Mutational analysis of a minibinder against a bacterial ATP-grasp protein

The target was a bacterial ATP-grasp domain-containing protein, or possibly one domain of it.

Target sequence: MQEINILFSSVGRRVELVNAFREASRNLNIKSNLIGIDIDELAPALKFVDKAYKVPPIFSEDFIPRVIEICRIERVSLIIPTLDTELLKYSKNKELIKRVCGAKVMVSEEETISIIRDKIKTHNFLKEKEFDVPKLITDKDIDNKDYRFPLFIKPLDGSSSINNFKINSEKELDFFKTYVKNPIIQEFINGDEYCVDVFSDFDGNVITIVPKLRIAHRGGEITKAKVIKDSEIMMVGKRLVKTLKLVGESNFDCIRSGNTIKIIEINGRFAGGSPISFKAGANSPENLYKIFLGEKLRYNEKFKDGVIALRFDSAVFI

Starting binder sequence: SLEELEKEFKKASEIFIDKLTEFNERKERGDYTDEEEEEEKEEVRKLFQKVVELLEKIKKAQQ

Computed backbone of the complex, before any changes:
């Protein structure tokens, strides 16, 4: 029986994700220790792993050395970065990590991460590759009043829907343009919002694509969702994975407005709502274990259509 | 040569890991003054930087 140990980096509140891997290893009868690391020793998911470590901040030059040490101690097979802000550091160091401690890092290449972590680079790349994206409103467009309300404004370097605003008037535009730091302004897209989970193997072969209609969210994280087998969104997802060379688990947000599908954002790690896809039958944790056992997976659409997820808060007491 | 660089990389990696493990064990025991801890941490950082530099040389030699 092969032992496959998993390290969740910056695991935070990702209790559902940790539990999904534990369930997958049990279902596949695989010996797997789950390790969690976080800067915050009170991160809830640390209570759900087999071994927990407090680590330096991601930006510290001591972070990667500490990760390498933990991976050697715990004989880690796979590192799963869970936080957007750490992806570039892991992508830059994944060969080093593999060479020094043997652990594989589930992260896309540095070029890919550099694009998807930058809202302007993402927009320009997707537009160049002929994906549909919201129109950017430049400073020149604003000076010339070459736009039409409603508009949407968000921080260039923000996340989790923080300081994102719909703009309905010139007065609101003037206010929010100064209120939002380093703003990006775009057309507002009225339509159905989706978070789409995508999973590929380490060679970039697409395995699953799961559109999730966003019914409700809190801080940008889905709280109520419905799995929808939308073939056009799934086709966009397959093309996106190939074009960006996404590896492992990623997700993208899009808005379906009539016949258009406009890509809003791409995230190179498990979505907060990714367990919804697992429960629907697109079980990325099981697929990862199977890949490590040497199984070659193929694209499939066997997940259940119409699954509704209703997420809620819980707590662990210590 | 590439073979020589690979040998140096392996040796440097082992030295780095051994030193880092020793450092963290002694830190957990409380063996260091603040000044001693910072000095040892900097030594570990230098060893890590050497590992990184050797990997970059290997990558260049493979081009």
């Amino acid at each position: 029986m092969q032992e496959i140990n998993i390290l969740f980096s910056s695991v935070g509140r990702r209790v559902e994700l940790v539990n999904a891997f534990r369930e997958a290893s049990r279902n596949l009868n695989i010996k797997s220790n789950l390790i969690g690391i976080d800067i915050d020793e009170l991160a809830p998911a640390l209570k759900f792993v087999d071994k927990a470590y407090k680590v330096p901040p991601i930006f510290s030059e001591d972070f990667i050395p500490r990760v390498i040490e933990i991976c050697r101690i715990e004989r880690v097979s796979l590192i799963i970065p869970t936080l957007d802000t750490e992806l570039l550091k892991y992508s830059k160091n994944k060969e080093l990590i593999k060479r020094v401690c043997g652990a594989k890092v589930m992260v896309s290449e540095e070029e890919t991460i550099s694009i998807i972590r930058d809202k302007i680079k993402t927009h320009n790349f997707l537009k160049e590759k002929e994906f549909d994206v919201p129109k950017l409103i430049t400073d020149k467009d604003i000076d010339n009043k070459d736009y039409r309300f409603p508009l949407f404004i968000k921080p260039l370097d923000g996340s989790s829907s923080i300081n994102n605003f719909k703009i309905n008037s010139e007065k609101e535009l003037d206010f929010f343009k100064t209120y939002v730091k380093n703003p990006i302004i775009q057309e507002f897209i009225n339509g159905d919002e989706y978070c789409v989970d995508v999973f590929s193997d380490f060679d970039g072969n697409v395995i699953t694509i799961v559109p999730k209609l966003r019914i409700a969210h809190r801080g940008g994280e889905i709280t109520k969702a419905k799995v929808i087998k939308d073939s056009e969104i799934m086709m966009v997802g397959k093309r996106l994975v190939k074009t960006l060379k996404l590896v492992g688990e990623s997700n993208f947000d899009c808005i379906r407005s009539g016949n258009t599908i406009k890509i809003i954002e791409i995230n190179g790690r498990f979505a907060g709502g990714s367990p919804i896809s697992f429960k629907a039958g697109a079980n990325s944790p099981e697929n990862l274990y199977k890949i490590f056992l040497g199984e070659k997976l193929r694209y499939n659409e066997k997940f259940k259509d119409g699954v509704i997820a209703l997420r809620f808060d819980s707590a662990v007491f210590i | 040569s590439l073979e020589e660089l690979e040998k140096e990389f392996k040796k440097a990696s082992e030295i780095f890991i051994d030193k880092l493990t020793e450092f963290n064990e002694r830190k957990e025991r409380g063996d260091y003054t603040d000044e001693e801890e910072e000095e040892e941490k900097e030594e570990v950082r230098k060893l890590f930087q050497k590992v990184v530099e050797l990997l970059e040389k290997i990558k260049k030699a493979q081009q």

All structures and outcomes described here were predicted computationally, and none was verified in the laboratory.

Round 1 introduced Leu55Phe in the binder's second helix, where leucine had rested against target Glu95 and Leu96. The variant was predicted to bind far more tightly and became the parent sequence. Phe55 kept both neighbors and reached target Arg99, while binder Phe9 met target Val100, and binder Glu14 and Thr21 formed polar contacts with target Arg72 and Glu69, respectively. A few contacts were lost elsewhere, including that of binder Ser13 with target Val100. The larger ring may have helped this particular sequence settle differently on the target.

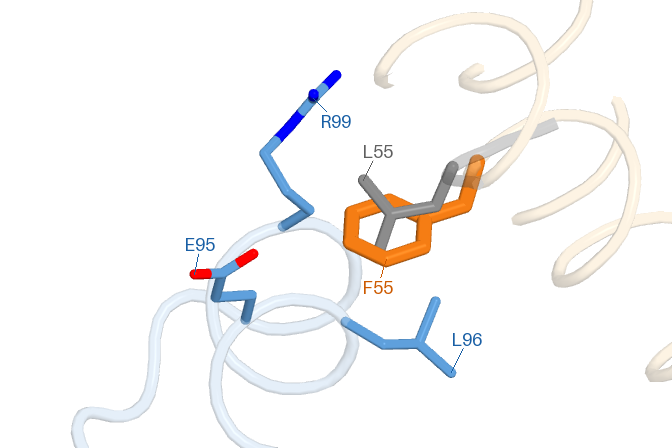
Leu55Phe beside target Glu95, Leu96 and Arg99, with the old side chain in gray, the new one in orange and target residues in blue. Dashes in these pictures mark polar contacts in a single prediction; the text follows the consensus of the predictions, so the two can differ.

Round 2 combined Ile17Leu+Asp34Pro. Ile17, in the first helix, had touched target Ile68 and Arg72, whereas Asp34, in the second, had no lasting target contact. The pair outperformed the parent sequence in silico and was carried forward. Leu17 additionally reached target Glu69 and Val100 and made a backbone hydrogen bond to Arg72, whose salt bridge passed from binder Glu14 to Asp18. Leucine's more distant branch point may have suited this patch, but Pro34, although away from the target, could also have contributed.

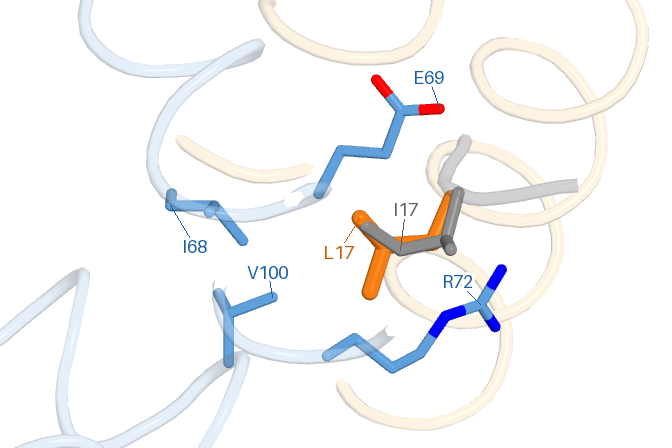
Ile17Leu with target Ile68, Glu69, Arg72 and Val100.

Round 3 tested Leu20Ile+Thr21Ile in the first helix. Leu20 had lain against target Pro65 and Glu69, and Thr21 had hydrogen-bonded to target Glu69 and Arg72. Predicted binding was tighter, and this variant became the parent sequence. Ile20 retained leucine's partners, while Ile21 traded the hydrogen bonds for packing against target Glu69 and Ile73. The salt bridge to target Arg72 returned to binder Glu14, and Leu17 lost its backbone hydrogen bond and its contact with target Glu69. Added nonpolar coverage plausibly outweighed the lost polar bonds, although neither mutation was tested alone.

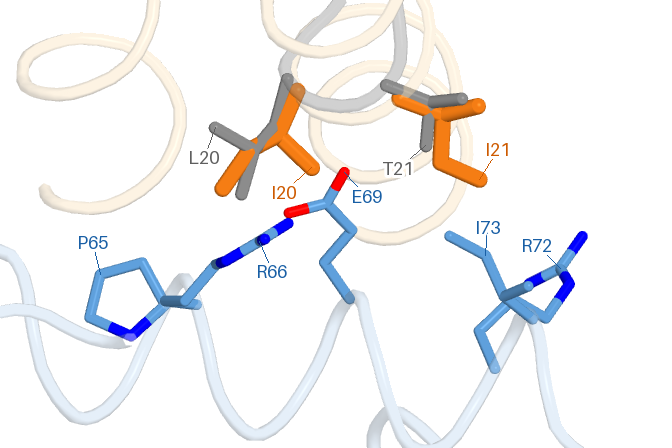
Leu20Ile+Thr21Ile with target Pro65, Arg66, Glu69, Arg72 and Ile73.

In round 4, Glu6Arg+Lys7Arg altered the beginning of the first helix, where Glu6 had formed a salt bridge with target Arg99 and Lys7 had no steady partner on the target. The variant performed about as well in silico, so the parent sequence stayed. Arg6 placed a positive charge near target Arg99, and Arg7 remained unengaged. Tolerance of this charge reversal suggested that the salt bridge contributed little, as is common for ion pairs exposed to water.

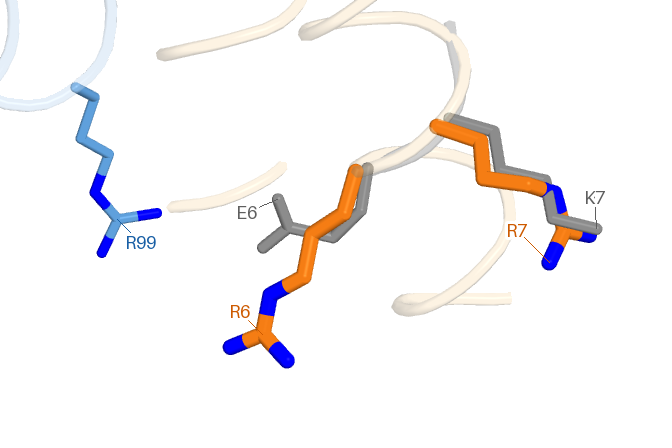
Glu6Arg+Lys7Arg with target Arg99.

Round 5 brought Phe48Tyr+Val52Ser into the second helix. Phe48 had sat against target Pro65, Ile68 and Leu96, and Val52 had only grazed Leu96. Predicted binding was essentially unchanged, and the pair was not kept. Tyr48 held target Pro65 and Leu96 but lost Ile68, while Ser52 remained marginal. The retained aromatic ring probably preserved enough of the packing.

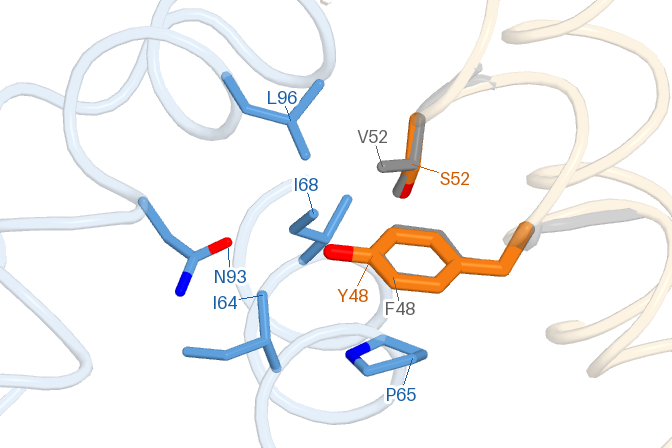
Phe48Tyr+Val52Ser with target Ile64, Pro65, Ile68, Asn93 and Leu96.

Round 6 made the adjacent mutations Phe16Arg+Leu17Arg in the first helix. Phe16 had covered target Pro65, and Leu17 had nestled among target Ile68, Arg72 and Val100. The variant was predicted to bind far more weakly and was discarded. No reliable binding arrangement emerged, so its contacts could not be described. Forcing charges onto a largely nonpolar surface, close to the positive target Arg72, was a likely cause, though the blame could not be divided between the mutations.

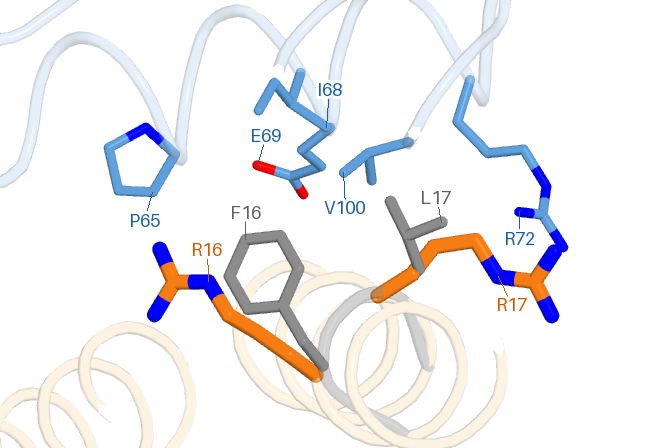
Phe16Arg+Leu17Arg laid onto the parent sequence's pose, with target Pro65, Ile68, Glu69, Arg72 and Val100.

Round 7 examined Glu14Gln, at the first-helix residue that formed a salt bridge with target Arg72. The variant matched the parent sequence in silico without replacing it. Gln14 hydrogen-bonded to the same arginine, indicating that a negative charge was not needed here.

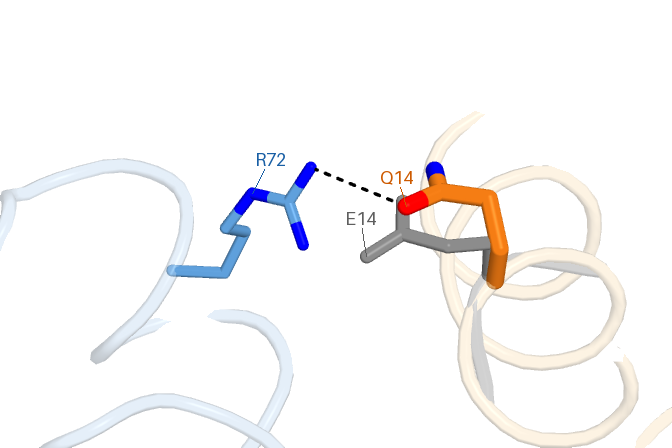
Glu14Gln with target Arg72.

In round 8, Phe55Leu restored the original residue where phenylalanine now touched target Glu95 and Leu96. Predicted binding hardly changed, and Phe55 was retained. Leu55 contacted both residues as well as target Arg99; binder Phe48 gained target Ile64, and binder Phe9 lost target Leu96. The large benefit of round 1 thus appeared to depend on the surrounding sequence. The intervening mutations may have made the ring unnecessary, but the contacts did not show how.

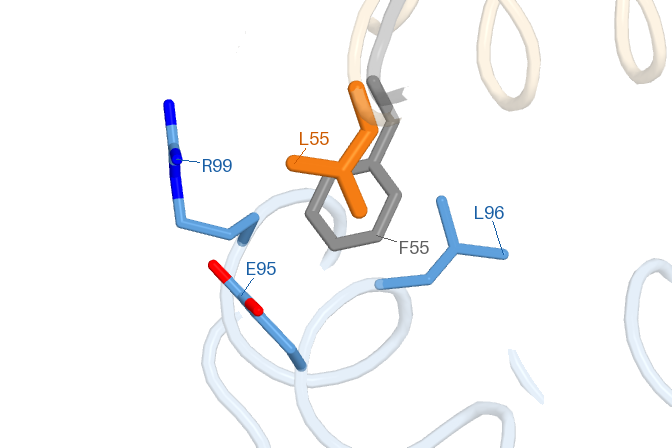
Phe55Leu with target Glu95, Leu96 and Arg99.

Round 9 paired Ile20Asn+Ile58Glu. Ile20 had packed against target Pro65 and Glu69, while Ile58, late in the second helix, had merely brushed target Arg99. The variant underperformed in silico and was dropped. Asn20 hydrogen-bonded to target Glu69 and the backbone of Pro65 but no longer packed against the proline, and Glu58 took over the salt bridge to target Arg99 from binder Glu6. The new polar bonds may not have repaid the loss of nonpolar contact, although either mutation could have been responsible.

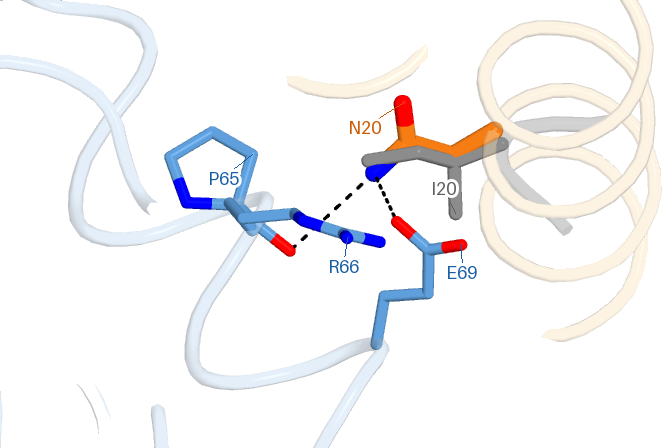
Ile20Asn with target Pro65, Arg66 and Glu69.

Round 10 tested Asn24His+Glu40Asn. Asn24, in the first helix, had touched and hydrogen-bonded to target Glu69; Glu40, in the second, had no persistent target contact. Weaker binding was predicted, and the parent sequence stood. His24 lay against target Ile73 instead, and Asn40 stayed clear of the target. Binder Phe16 gained target Ile68 and Val100, but Ile20 lost target Pro65, Ile21 moved from target Glu69 to Arg72, and the Glu14 salt bridge broke. This shift of the first helix may have caused the decline, but it could not be assigned to histidine alone.

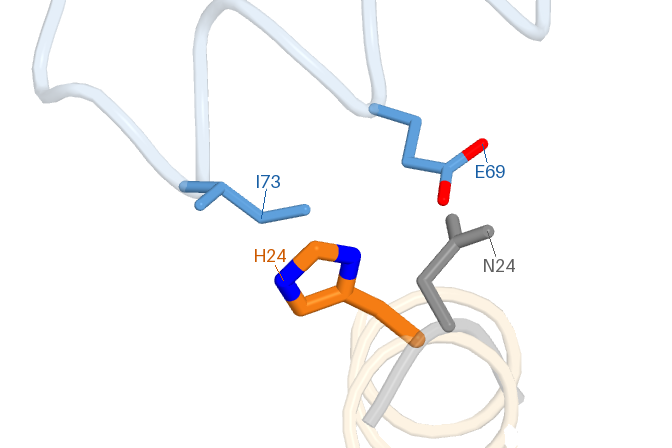
Asn24His with target Glu69 and Ile73, the old binder laid onto the new pose.

In round 11, Phe48Trp enlarged the ring that lay on target Pro65, Ile68 and Leu96. The variant was predicted to bind about as tightly and was not adopted. Trp48 kept these contacts and added target Ile64. Together with the tyrosine variant, this suggested that the site accepted various aromatic rings without rewarding extra bulk.

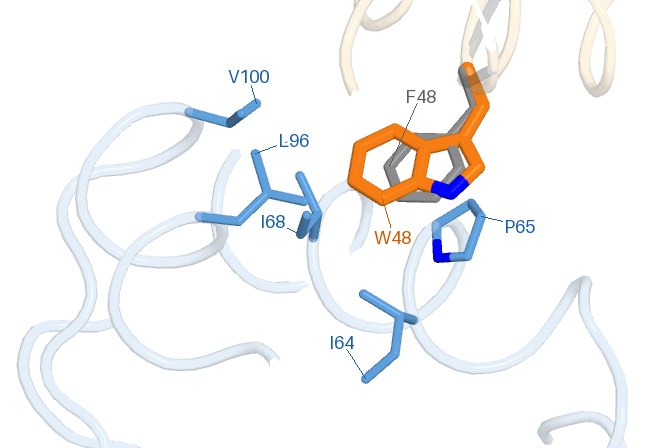
Phe48Trp with target Ile64, Pro65, Ile68, Leu96 and Val100.

Round 12 introduced Phe16Tyr+Ile20Lys. Both original residues had touched target Pro65, and Ile20 had also touched target Glu69. The pair underperformed by a wide margin in silico and was rejected. Tyr16 stayed on Pro65 and hydrogen-bonded to its backbone, whereas Lys20 left the proline and packed against Glu69 without forming a salt bridge. Binder Phe48 also lost target Leu96. As in round 9, added polarity around target Pro65 seemed costly, though the individual effects were unresolved.

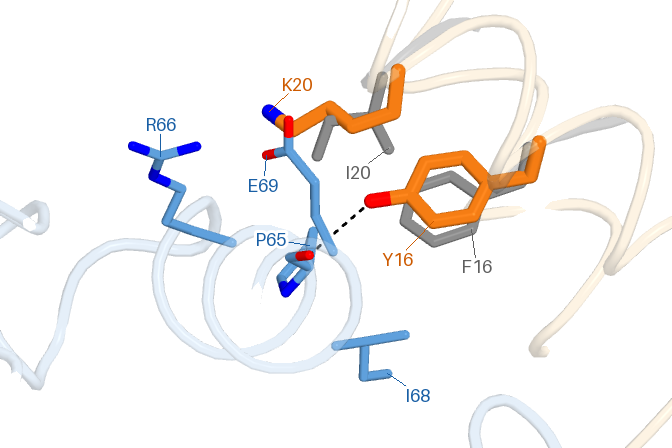
Phe16Tyr+Ile20Lys with target Pro65, Arg66, Ile68 and Glu69.

Round 13 applied Glu14Asp+Lys41Arg. Glu14 had formed a salt bridge with target Arg72, and Lys41, in the second helix, had formed one with target Asp62. Performance in silico was similar, leaving the parent sequence in place. The shorter Asp14 no longer held the target, and Arg41 only skimmed Asp62, so both ion pairs appeared dispensable.

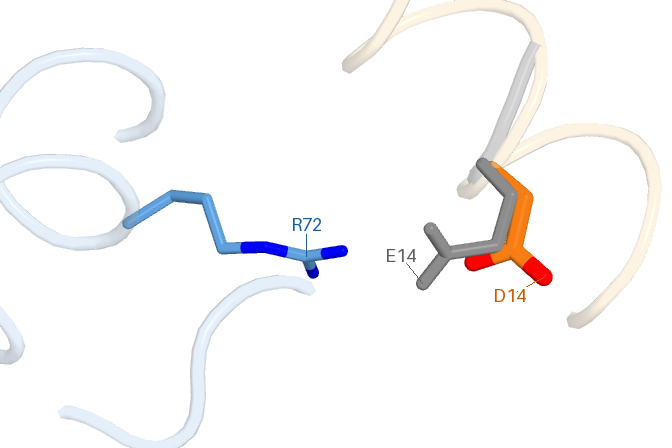
Glu14Asp with target Arg72.

In round 14, Glu6Gly+Glu14Gly removed the side chains that paired with target Arg99 and Arg72, respectively. Predicted binding remained much the same, and the mutations were not carried forward. Neither glycine maintained a target contact, while binder Phe55 met target Arg99. This reinforced the inference that these salt bridges added little.

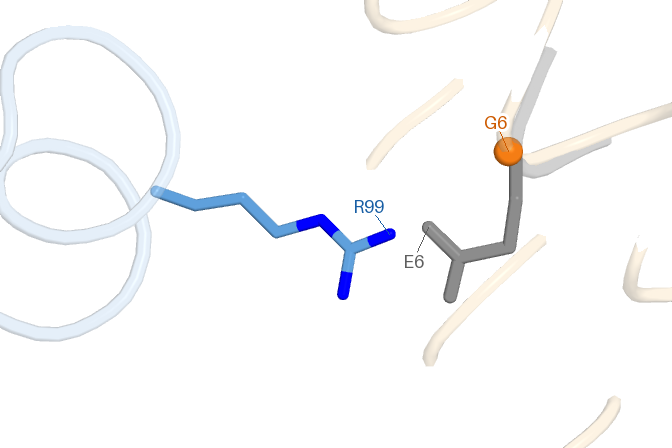
Glu6Gly with target Arg99.

Round 15 examined Phe9Tyr in the first helix, where the ring had packed against target Leu96, Arg99 and Val100. The variant was predicted to bind more weakly and was set aside. Tyr9 kept only Arg99, which binder Phe55 also reached. Since this mutation was made alone, the added hydroxyl was implicated, probably because it fitted poorly against the nonpolar target Leu96 and Val100.

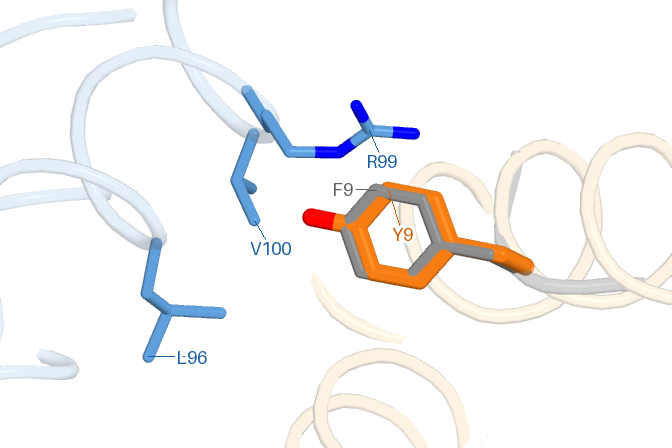
Phe9Tyr with target Leu96, Arg99 and Val100.

Round 16 combined Glu6Lys+Asn24His, replacing the salt-bridge partner of target Arg99 and a hydrogen-bond partner of target Glu69. The variant was level with the parent sequence in silico and was not retained. Lys6 made no stable target contact, while His24 hydrogen-bonded to target Glu69 and packed against it and Arg66. Histidine was therefore tolerated in this setting, suggesting that the decline in round 10 involved Glu40Asn or the altered pose.

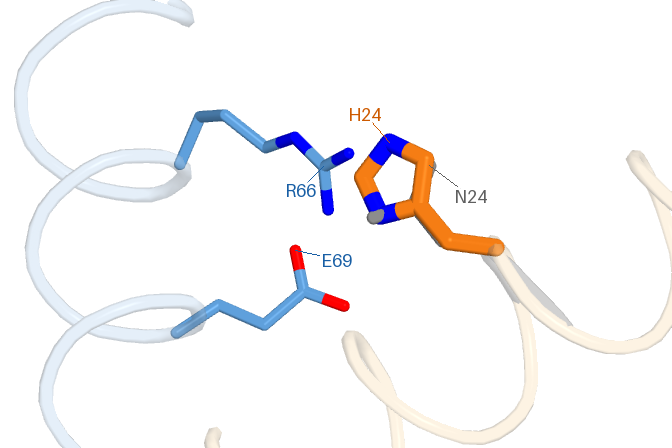
Asn24His with target Arg66 and Glu69.

The best design overall was the parent sequence established in round 3, carrying Ile17Leu+Leu20Ile+Thr21Ile+Asp34Pro+Leu55Phe. It was predicted to bind far more tightly than the starting binder, and its interface was modelled with confidence.

Final binder sequence: SLEELEKEFKKASEIFLDKIIEFNERKERGDYTPEEEEEEKEEVRKLFQKVVELFEKIKKAQQ

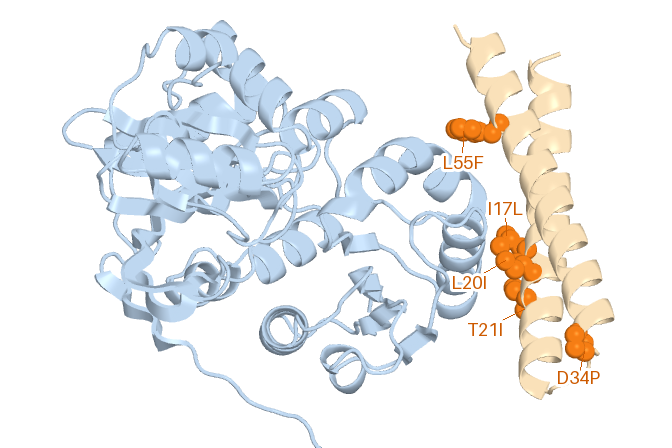
The final complex, with the target in pale blue, the binder in pale orange and side chains that differ from the start as orange spheres.

Taken together, the predictions favored nonpolar coverage of the target's helical surface around Pro65, Ile68, Ile73, Leu96 and Val100. On the binder's first helix, this meant phenylalanine at 9 and, on the evidence of paired mutations, phenylalanine at 16, leucine at 17 and isoleucine at 20 and 21. Position 24 accepted asparagine or, in one setting, histidine when it hydrogen-bonded to target Glu69. On the second helix, position 48 accommodated each aromatic residue tried, and position 55 took either phenylalanine or leucine once the other mutations were present. The salt bridges from binder positions 6, 14 and 41 appeared optional, while those from binder Arg45 to target Glu61 and Asp62 went untested. The predictions argued against a hydroxyl on the ring at 9 and against polar or charged replacements across 16, 17 and 20, even where these brought new hydrogen bonds.